Mutating a nanobody against a bacterial DUF2750 domain-containing protein

The target, a bacterial DUF2750 domain-containing protein: MRAPPKQMAAVLTLPGIKRFEHFVKVVADRQALWGLYRDGWALAAADDGATVFPLWPAEEYAEVCASNEWSGYEPRSITLSDFIEVLLPKLQQDGVLPGVFFTPASKGVTPSADELKSALEAELQKY

The starting nanobody: DVQLVESGGGLVQAGGSLRLSCAASGFDISIVNMYWGRQAPGKGREWVSGIKWIDGSPAYASSVKGRFTISRDNAKNTLYLQMNNLKPEDTALYYCARDLSPTYDEPGYWGQGTQVTVSS

Predicted structure:
């Protein structure tokens, strides 16, 4: 179910750490997360030049970021099992940072692949 | 379950074209490196072409470069190989594969293949 407009607006104004916490909870609950895709995944750069793979907890949050350099990209879901078992190890191997919960106004939080995996696994244990 | 099903092979005259398809199920082809290989009778497997998961960039063996084009349609979870200007030496069982693991660039799973036969 899509977030109501008032809730969505509130979440988008949260600081990065709070958006990270929201991401972890929603992704663990829904068993899926989102990136932006157009003949390849959308990527960003960290301040130090590292490549960043942007991630969102829901389609509507990815949609609002599909603009400017990501114009024409579409949200594409990734199952949580594929993310943990396949994509995170590949990001770590390639030196790409997960970028958690970009907004139009703010960059995402960039934990290591291990930090993000640990956060998701800790949240999953509550189920 | 992971499944790869190739199709589009057949008998074709030299100089002709074929388009191979590889329908994938049980995983998302956009998050793994995918490739085509081939095996001629009595020979080992040969890497033909690959496509990188992250940006879709293609690579080709020198023997097929300029004649073959790899692509994917992630909405259909399908990998393609467009083969043009086919030669008798392209005769082989063609198979698609995904890498063995995130830490290795070896095939960890492949389909049964589709036969391509190029007559002179």
């Amino acid at each position: 179910m899509r977030a109501p407009p008032k809730q969505m607006a509130a979440v988008l104004t949260l600081p990065g750490i709070k958006r990270f916490e929201h991401f972890v909870k929603v992704v663990a609950d829904r068993q899926a997360l989102w990136g932006l895709y157009r003949d390849g995944w959308a990527l960003a750069a960290a301040d130090d030049g590292a490549t960043v793979f942007p991630l969102w907890p829901a389609e509507e949050y990815a949609e609002v970021c599909a603009s400017n350099e990501w114009s024409g990209y579409e949200p594409r879901s990734i199952t949580l099992s594929d993310f943990i078992e396949v994509l995170l190890p590949k990001l770590q191997q390639d030196g790409v940072l997960p970028g958690v919960f970009f907004t139009p106004a703010s960059k995402g939080v960039t934990p290591s692949a291990d930090e993000l995996k640990s956060a998701l696994e800790a949240e999953l244990q509550k189920y | 379950d992971v499944q790869l099903v190739e199709s589009g092979g057949g008998l074709v005259q030299a100089g002709g074209s074929l388009r191979l398809s590889c329908a994938a199920s049980g995983f998302d082809i956009s998050i793994v490196n995918m490739y085509w290989g081939r095996q001629a009778p009595g020979k080992g497997r040969e890497w033909v072409s690959g496509i990188k998961w992250i940006d879709g960039s293609p690579a080709y063996a020198s023997s097929v470069k300029g004649r073959f084009t790899i692509s994917r349609d992630n909405a259909k979870n399908t990998l393609y190989l467009q083969m043009n200007n086919l030669k008798p030496e392209d005769t082989a069982l063609y198979y698609c594969a995904r890498d063995l693991s995130p830490t290795y660039d070896e095939p960890g799973y492949w389909g049964q293949g589709t036969q391509v036969t190029v007559s002179s």

The site combines a helical stretch of the target, from Asp82 to Asp94, with the loop around Trp41 and the strand residues Tyr37, Phe53 and Arg76. The nanobody meets it with all three CDRs and part of its framework. Numbering is sequential along each chain and follows no antibody scheme.

All structures and binding outcomes here are computed predictions, not measurements. Each step mutates the reference, meaning the best nanobody so far, and is compared with it.

1. V32Y changes a CDR1 valine that only grazes the target's Val86 and Lys90. The variant scores far above the start and becomes the reference. Tyr32 rests against Val86, and the nanobody's Ile54 gains contact with the target's Phe53. The larger ring probably fills space that valine leaves open beside the helix.

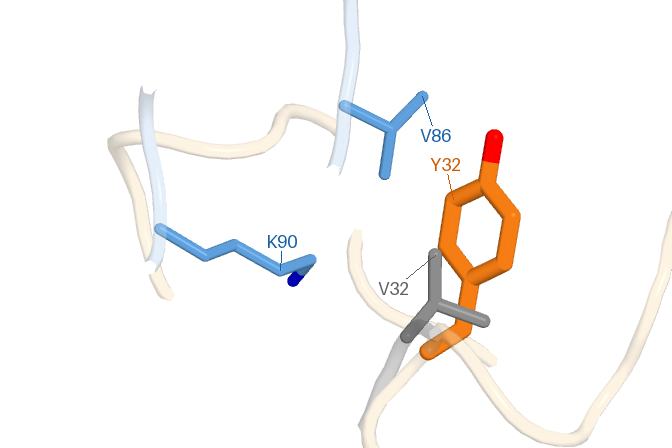
V32Y, with the old side chain in gray, the new one in orange, and target residues Val86 and Lys90 in blue. Each close-up shows one of several predicted models, with close polar atoms joined by dashes; the text counts only contacts that most of the models share.

2. I31Y replaces a CDR1 isoleucine nestled among the target's Trp41, Asp82 and Val86. It ranks far worse and is dropped. No reliable complex is predicted, so the new contacts are unknown, but tyrosine may be too bulky for this space.

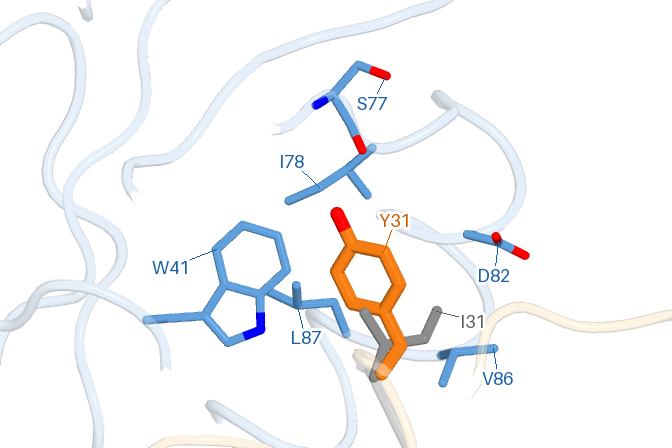
I31Y overlaid on the reference pose, with target residues including Trp41, Asp82 and Val86.

3. D28L removes the CDR1 aspartate that forms a salt bridge with the target's Arg76. The mutation is predicted to be deleterious and is not kept. Leu28 merely brushes the target's Asp82, and the nanobody's Ser30 loses its hydrogen bond to Arg76. A looser hold on that arginine is the likely cost.

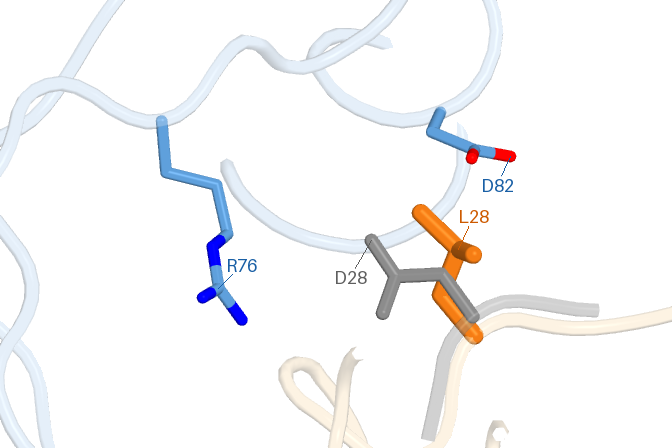
D28L beside target residues Arg76 and Asp82.

4. I54F/D99W alters two loops. In CDR2, Ile54 makes a backbone-to-backbone hydrogen bond with the target's Trp41 and touches Leu43 and Phe53; in CDR3, Asp99 forms a salt bridge with the target's Lys90. The pair scores far below the reference, which stands. The pose is uncertain, and crowding, loss of charge or both could be responsible.

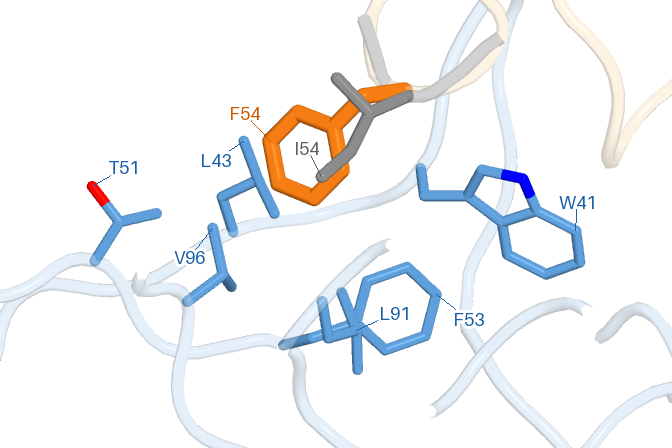
I54F overlaid on the reference pose, with target residues including Trp41, Leu43 and Phe53.

5. I31Q puts an amide where isoleucine meets the target's Trp41, Asp82 and Val86. It underperforms badly in silico and is discarded. Although no dependable pose emerges, a polar group is plausibly a poor partner for the tryptophan and valine.

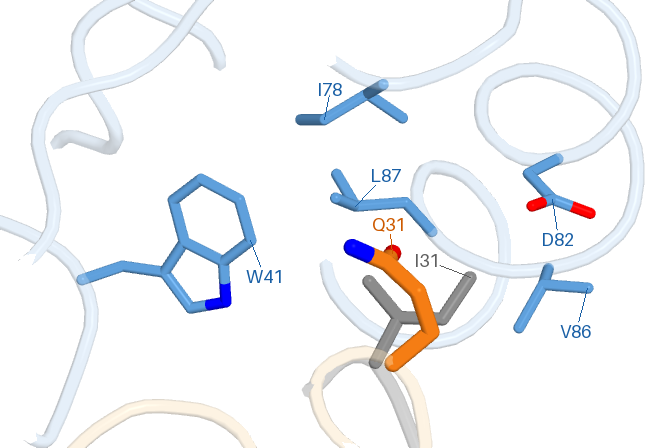
I31Q overlaid on the reference pose, near the target's Trp41, Asp82 and Val86.

6. I31N/P102N changes the same isoleucine along with a CDR3 proline, both of which lie against the target's Val86. The variant ranks far worse, and neither mutation is kept. It cannot be placed with confidence. Lost nonpolar contact would fit step 5, though removing proline may also loosen CDR3.

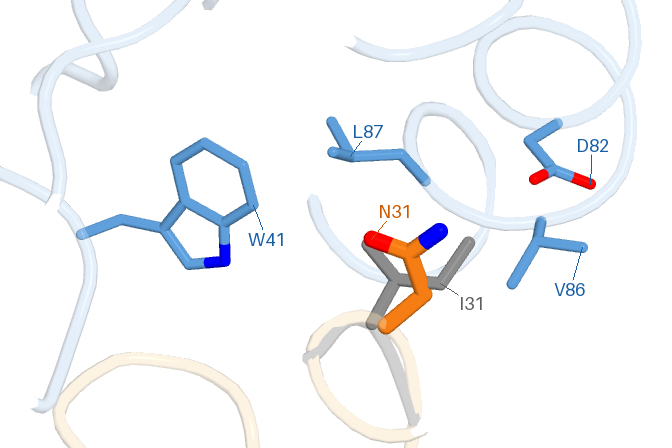
I31N overlaid on the reference pose, with the target's Trp41, Asp82, Val86 and Leu87.

7. D28M exchanges the aspartate paired with the target's Arg76 for a flexible, uncharged side chain. It is predicted to be neutral, so the reference keeps Asp28. Met28 lies against Arg76. Read alongside step 3, this suggests that staying in contact with the arginine matters more than the charge itself.

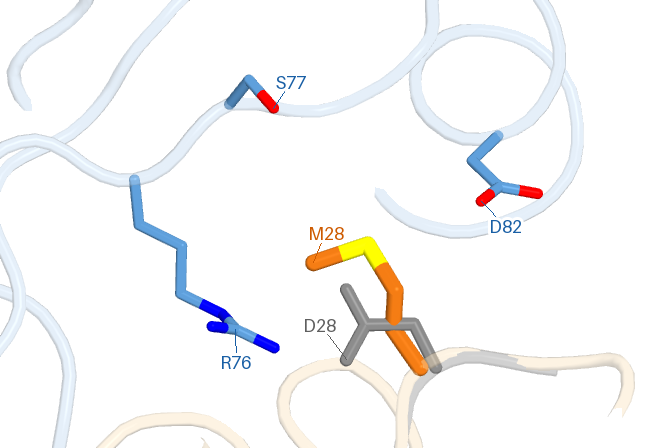
D28M with target residues Arg76, Ser77 and Asp82.

8. S30M/W53Q changes CDR1 and CDR2 together. Ser30 touches the target's Tyr37 and hydrogen bonds to Trp41 and Arg76, while Trp53 spans the target's Trp41, Phe53, Leu87, Lys90 and Leu91. The variant scores far below the reference and is set aside. No trustworthy pose results; losing the large ring is a plausible cause, but the two effects cannot be separated.

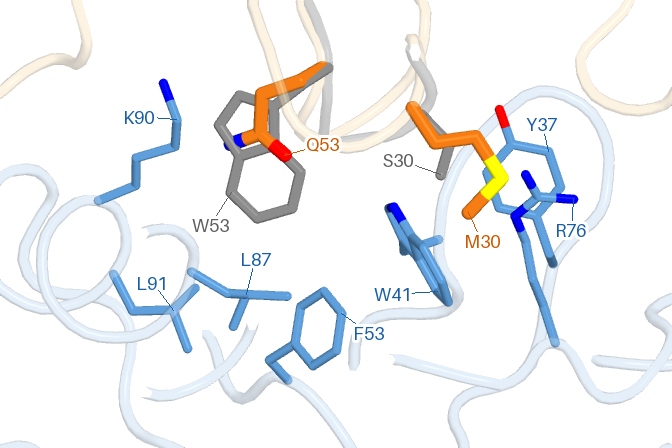
S30M/W53Q overlaid on the reference pose, with target residues including Tyr37, Trp41, Phe53 and Arg76.

9. D99I replaces the aspartate that pairs with the target's Lys90. It is predicted to be strongly deleterious, and Asp99 stays. The complex is too uncertain to interpret, but isoleucine, like tryptophan in step 4, cannot form a salt bridge, which suggests that the charge is valuable here.

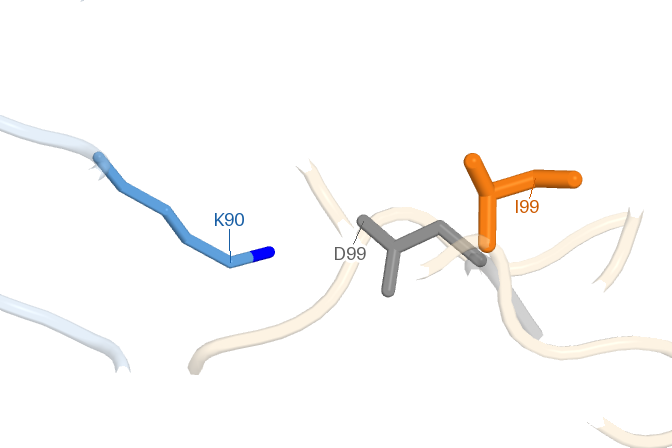
D99I with target residue Lys90.

10. G56N adds a side chain to a CDR2 glycine that skims the target's Asp39 and Gly40. The variant ranks better and is the new reference. Asn56 settles against Asp39. The nanobody's Ser30 shifts its packing from the target's Tyr37 to Arg76, and framework Arg72 loses its hydrogen bond to Tyr37. Fuller contact with the polar loop may outweigh that loss.

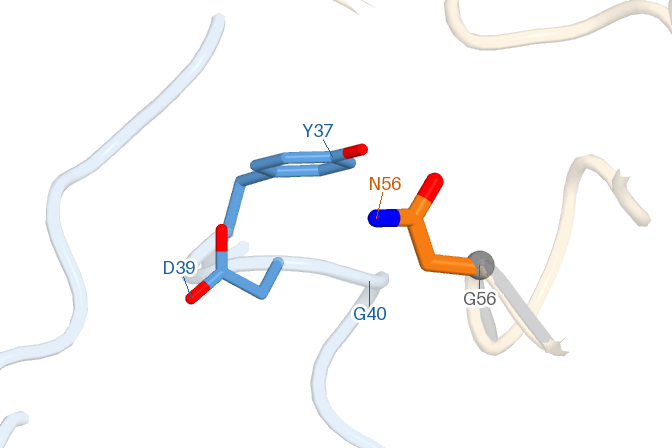
G56N with target residues Tyr37, Asp39 and Gly40.

11. P102E puts a charge in place of the CDR3 proline, which now touches the target's Val86 and Pro89. It scores about level with the reference and is not adopted. Glu102 makes no consistent contact with the target, so the proline's packing probably contributes little.

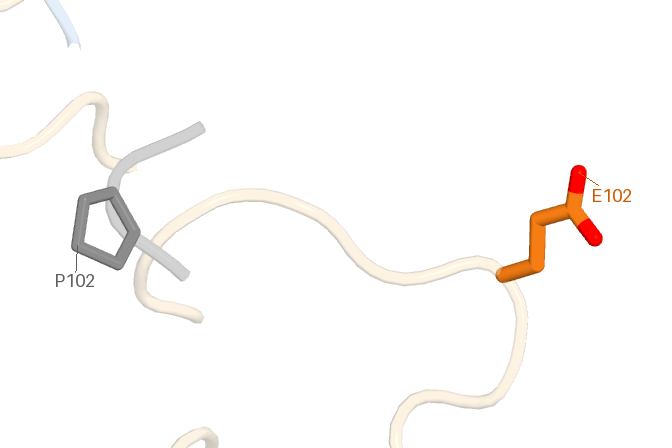
P102E, with the reference nanobody overlaid on the variant's pose and no target residue near enough to draw.

12. W53V shrinks the tryptophan lying among the target's Trp41, Phe53, Leu87, Lys90 and Leu91. The variant ranks far worse and is rejected. Of these partners, Val53 keeps only Lys90. Neighboring Ile54 loses its backbone bond to the target's Trp41 and its contact with Leu43, although Asn56 gains the target's Gly40. The indole ring appears both to cover a hydrophobic patch and to seat CDR2.

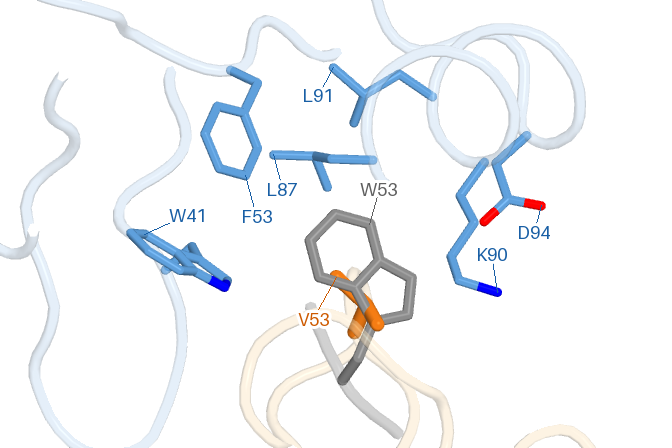
W53V with target residues including Trp41, Phe53, Leu87, Lys90 and Leu91.

13. I54L/Y104S reshapes the CDR2 residue next to the target's Trp41, Leu43 and Phe53, and trims a CDR3 tyrosine that scarcely reaches the target's Gln93. The pair outperforms the reference in silico, and both mutations carry forward. Leu54 keeps the same partners and backbone bond, while Ser104 has no stable contact. The contacts do not explain the gain, and neither mutation can be credited alone.

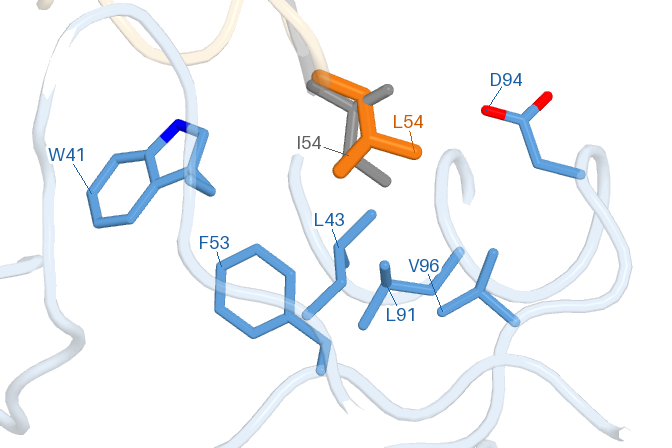
I54L with target residues including Trp41, Leu43 and Phe53.

14. I31Y is applied to the updated reference, where isoleucine still meets the target's Trp41, Asp82 and Val86. It again scores far below, and Ile31 remains. As in step 2, no convincing pose is found, so the intervening mutations apparently do nothing to accommodate the ring.

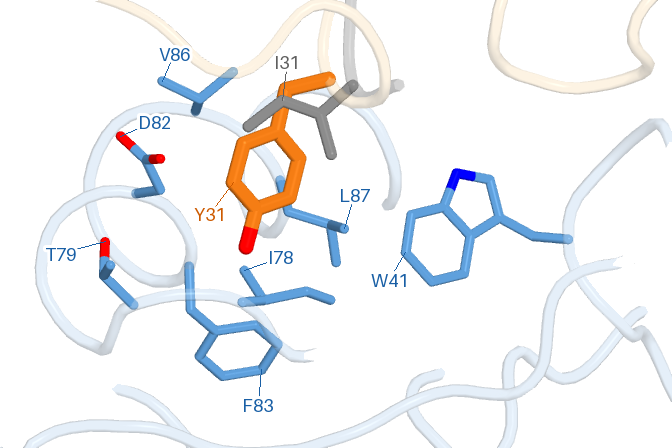
I31Y overlaid on the reference pose, with target residues including Trp41, Asp82, Phe83 and Val86.

15. N56G removes the side chain resting on the target's Asp39. The reversion ranks worse, so Asn56 is retained. Gly56 makes only glancing contact with the loop, while Ser30's packing and Arg72's hydrogen bond to the target's Tyr37 both return. This mirrors step 10 and suggests that the Asp39 contact is worth more than those two.

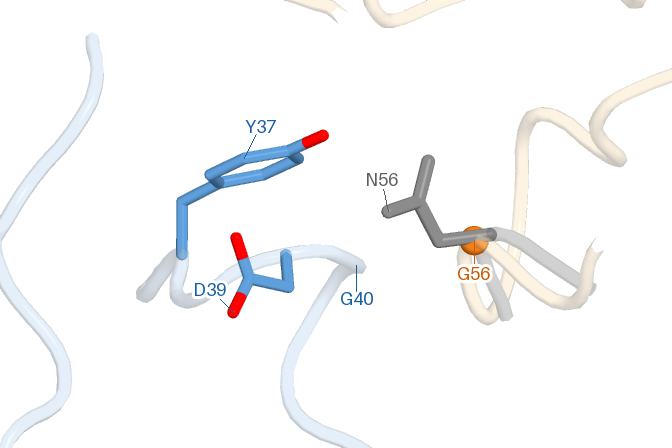
N56G with target residues Tyr37, Asp39 and Gly40.

16. L54F introduces a ring where leucine touches the target's Leu43 and Phe53 and bonds to the Trp41 backbone. It is predicted to be strongly deleterious, leaving the reference unchanged. No reliable pose is obtained; phenylalanine is probably too large or rigid here. This mutation could by itself account for step 4, although the background differs.

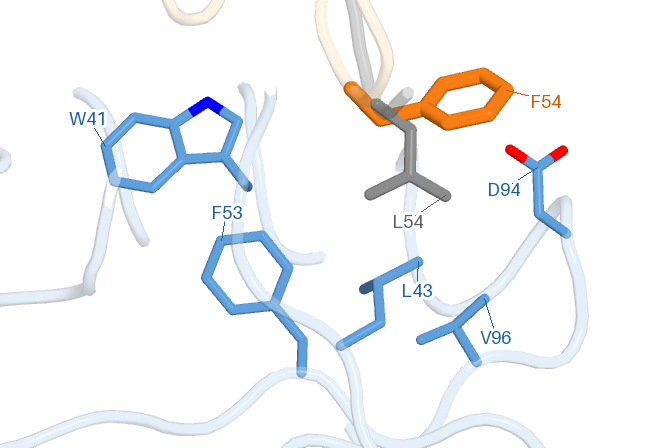
L54F overlaid on the reference pose, with target residues including Trp41, Leu43 and Phe53.

The best design overall comes from step 13 and carries V32Y/I54L/G56N/Y104S. It ranks far better than the start, and its interface is predicted with confidence.

Its sequence: DVQLVESGGGLVQAGGSLRLSCAASGFDISIYNMYWGRQAPGKGREWVSGIKWLDNSPAYASSVKGRFTISRDNAKNTLYLQMNNLKPEDTALYYCARDLSPTSDEPGYWGQGTQVTVSS

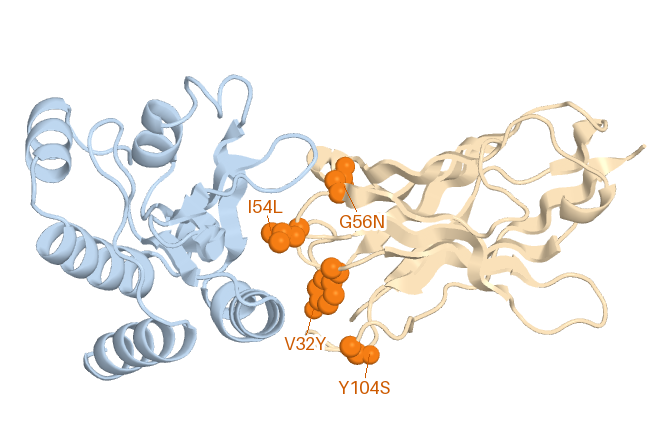
The final complex, with the target in pale blue, the nanobody in pale orange, and side chains that differ from the start as orange spheres.

The predictions favor a closely fitted hydrophobic center. On the nanobody, that means a broad aromatic Trp53 between the target's Trp41 loop and helix, aliphatic Ile31 against the target's Trp41 and Val86, and Tyr32 also reaching Val86. Position 54 suits leucine or isoleucine, with its backbone bonded to the target's Trp41.

Around this center, they favor acidic Asp99 opposite the target's Lys90, asparagine over glycine at position 56 beside the target's Asp39, and a residue at position 28 that stays on the target's Arg76, whether aspartate or methionine. Nanobody position 102 accepts glutamate, and 104 accepts serine, at least alongside Leu54. The changes to avoid, as modelled, are tyrosine or a polar amide at 31, a small side chain at 53, phenylalanine at 54, leucine at 28 and a hydrophobic replacement for the acid at 99.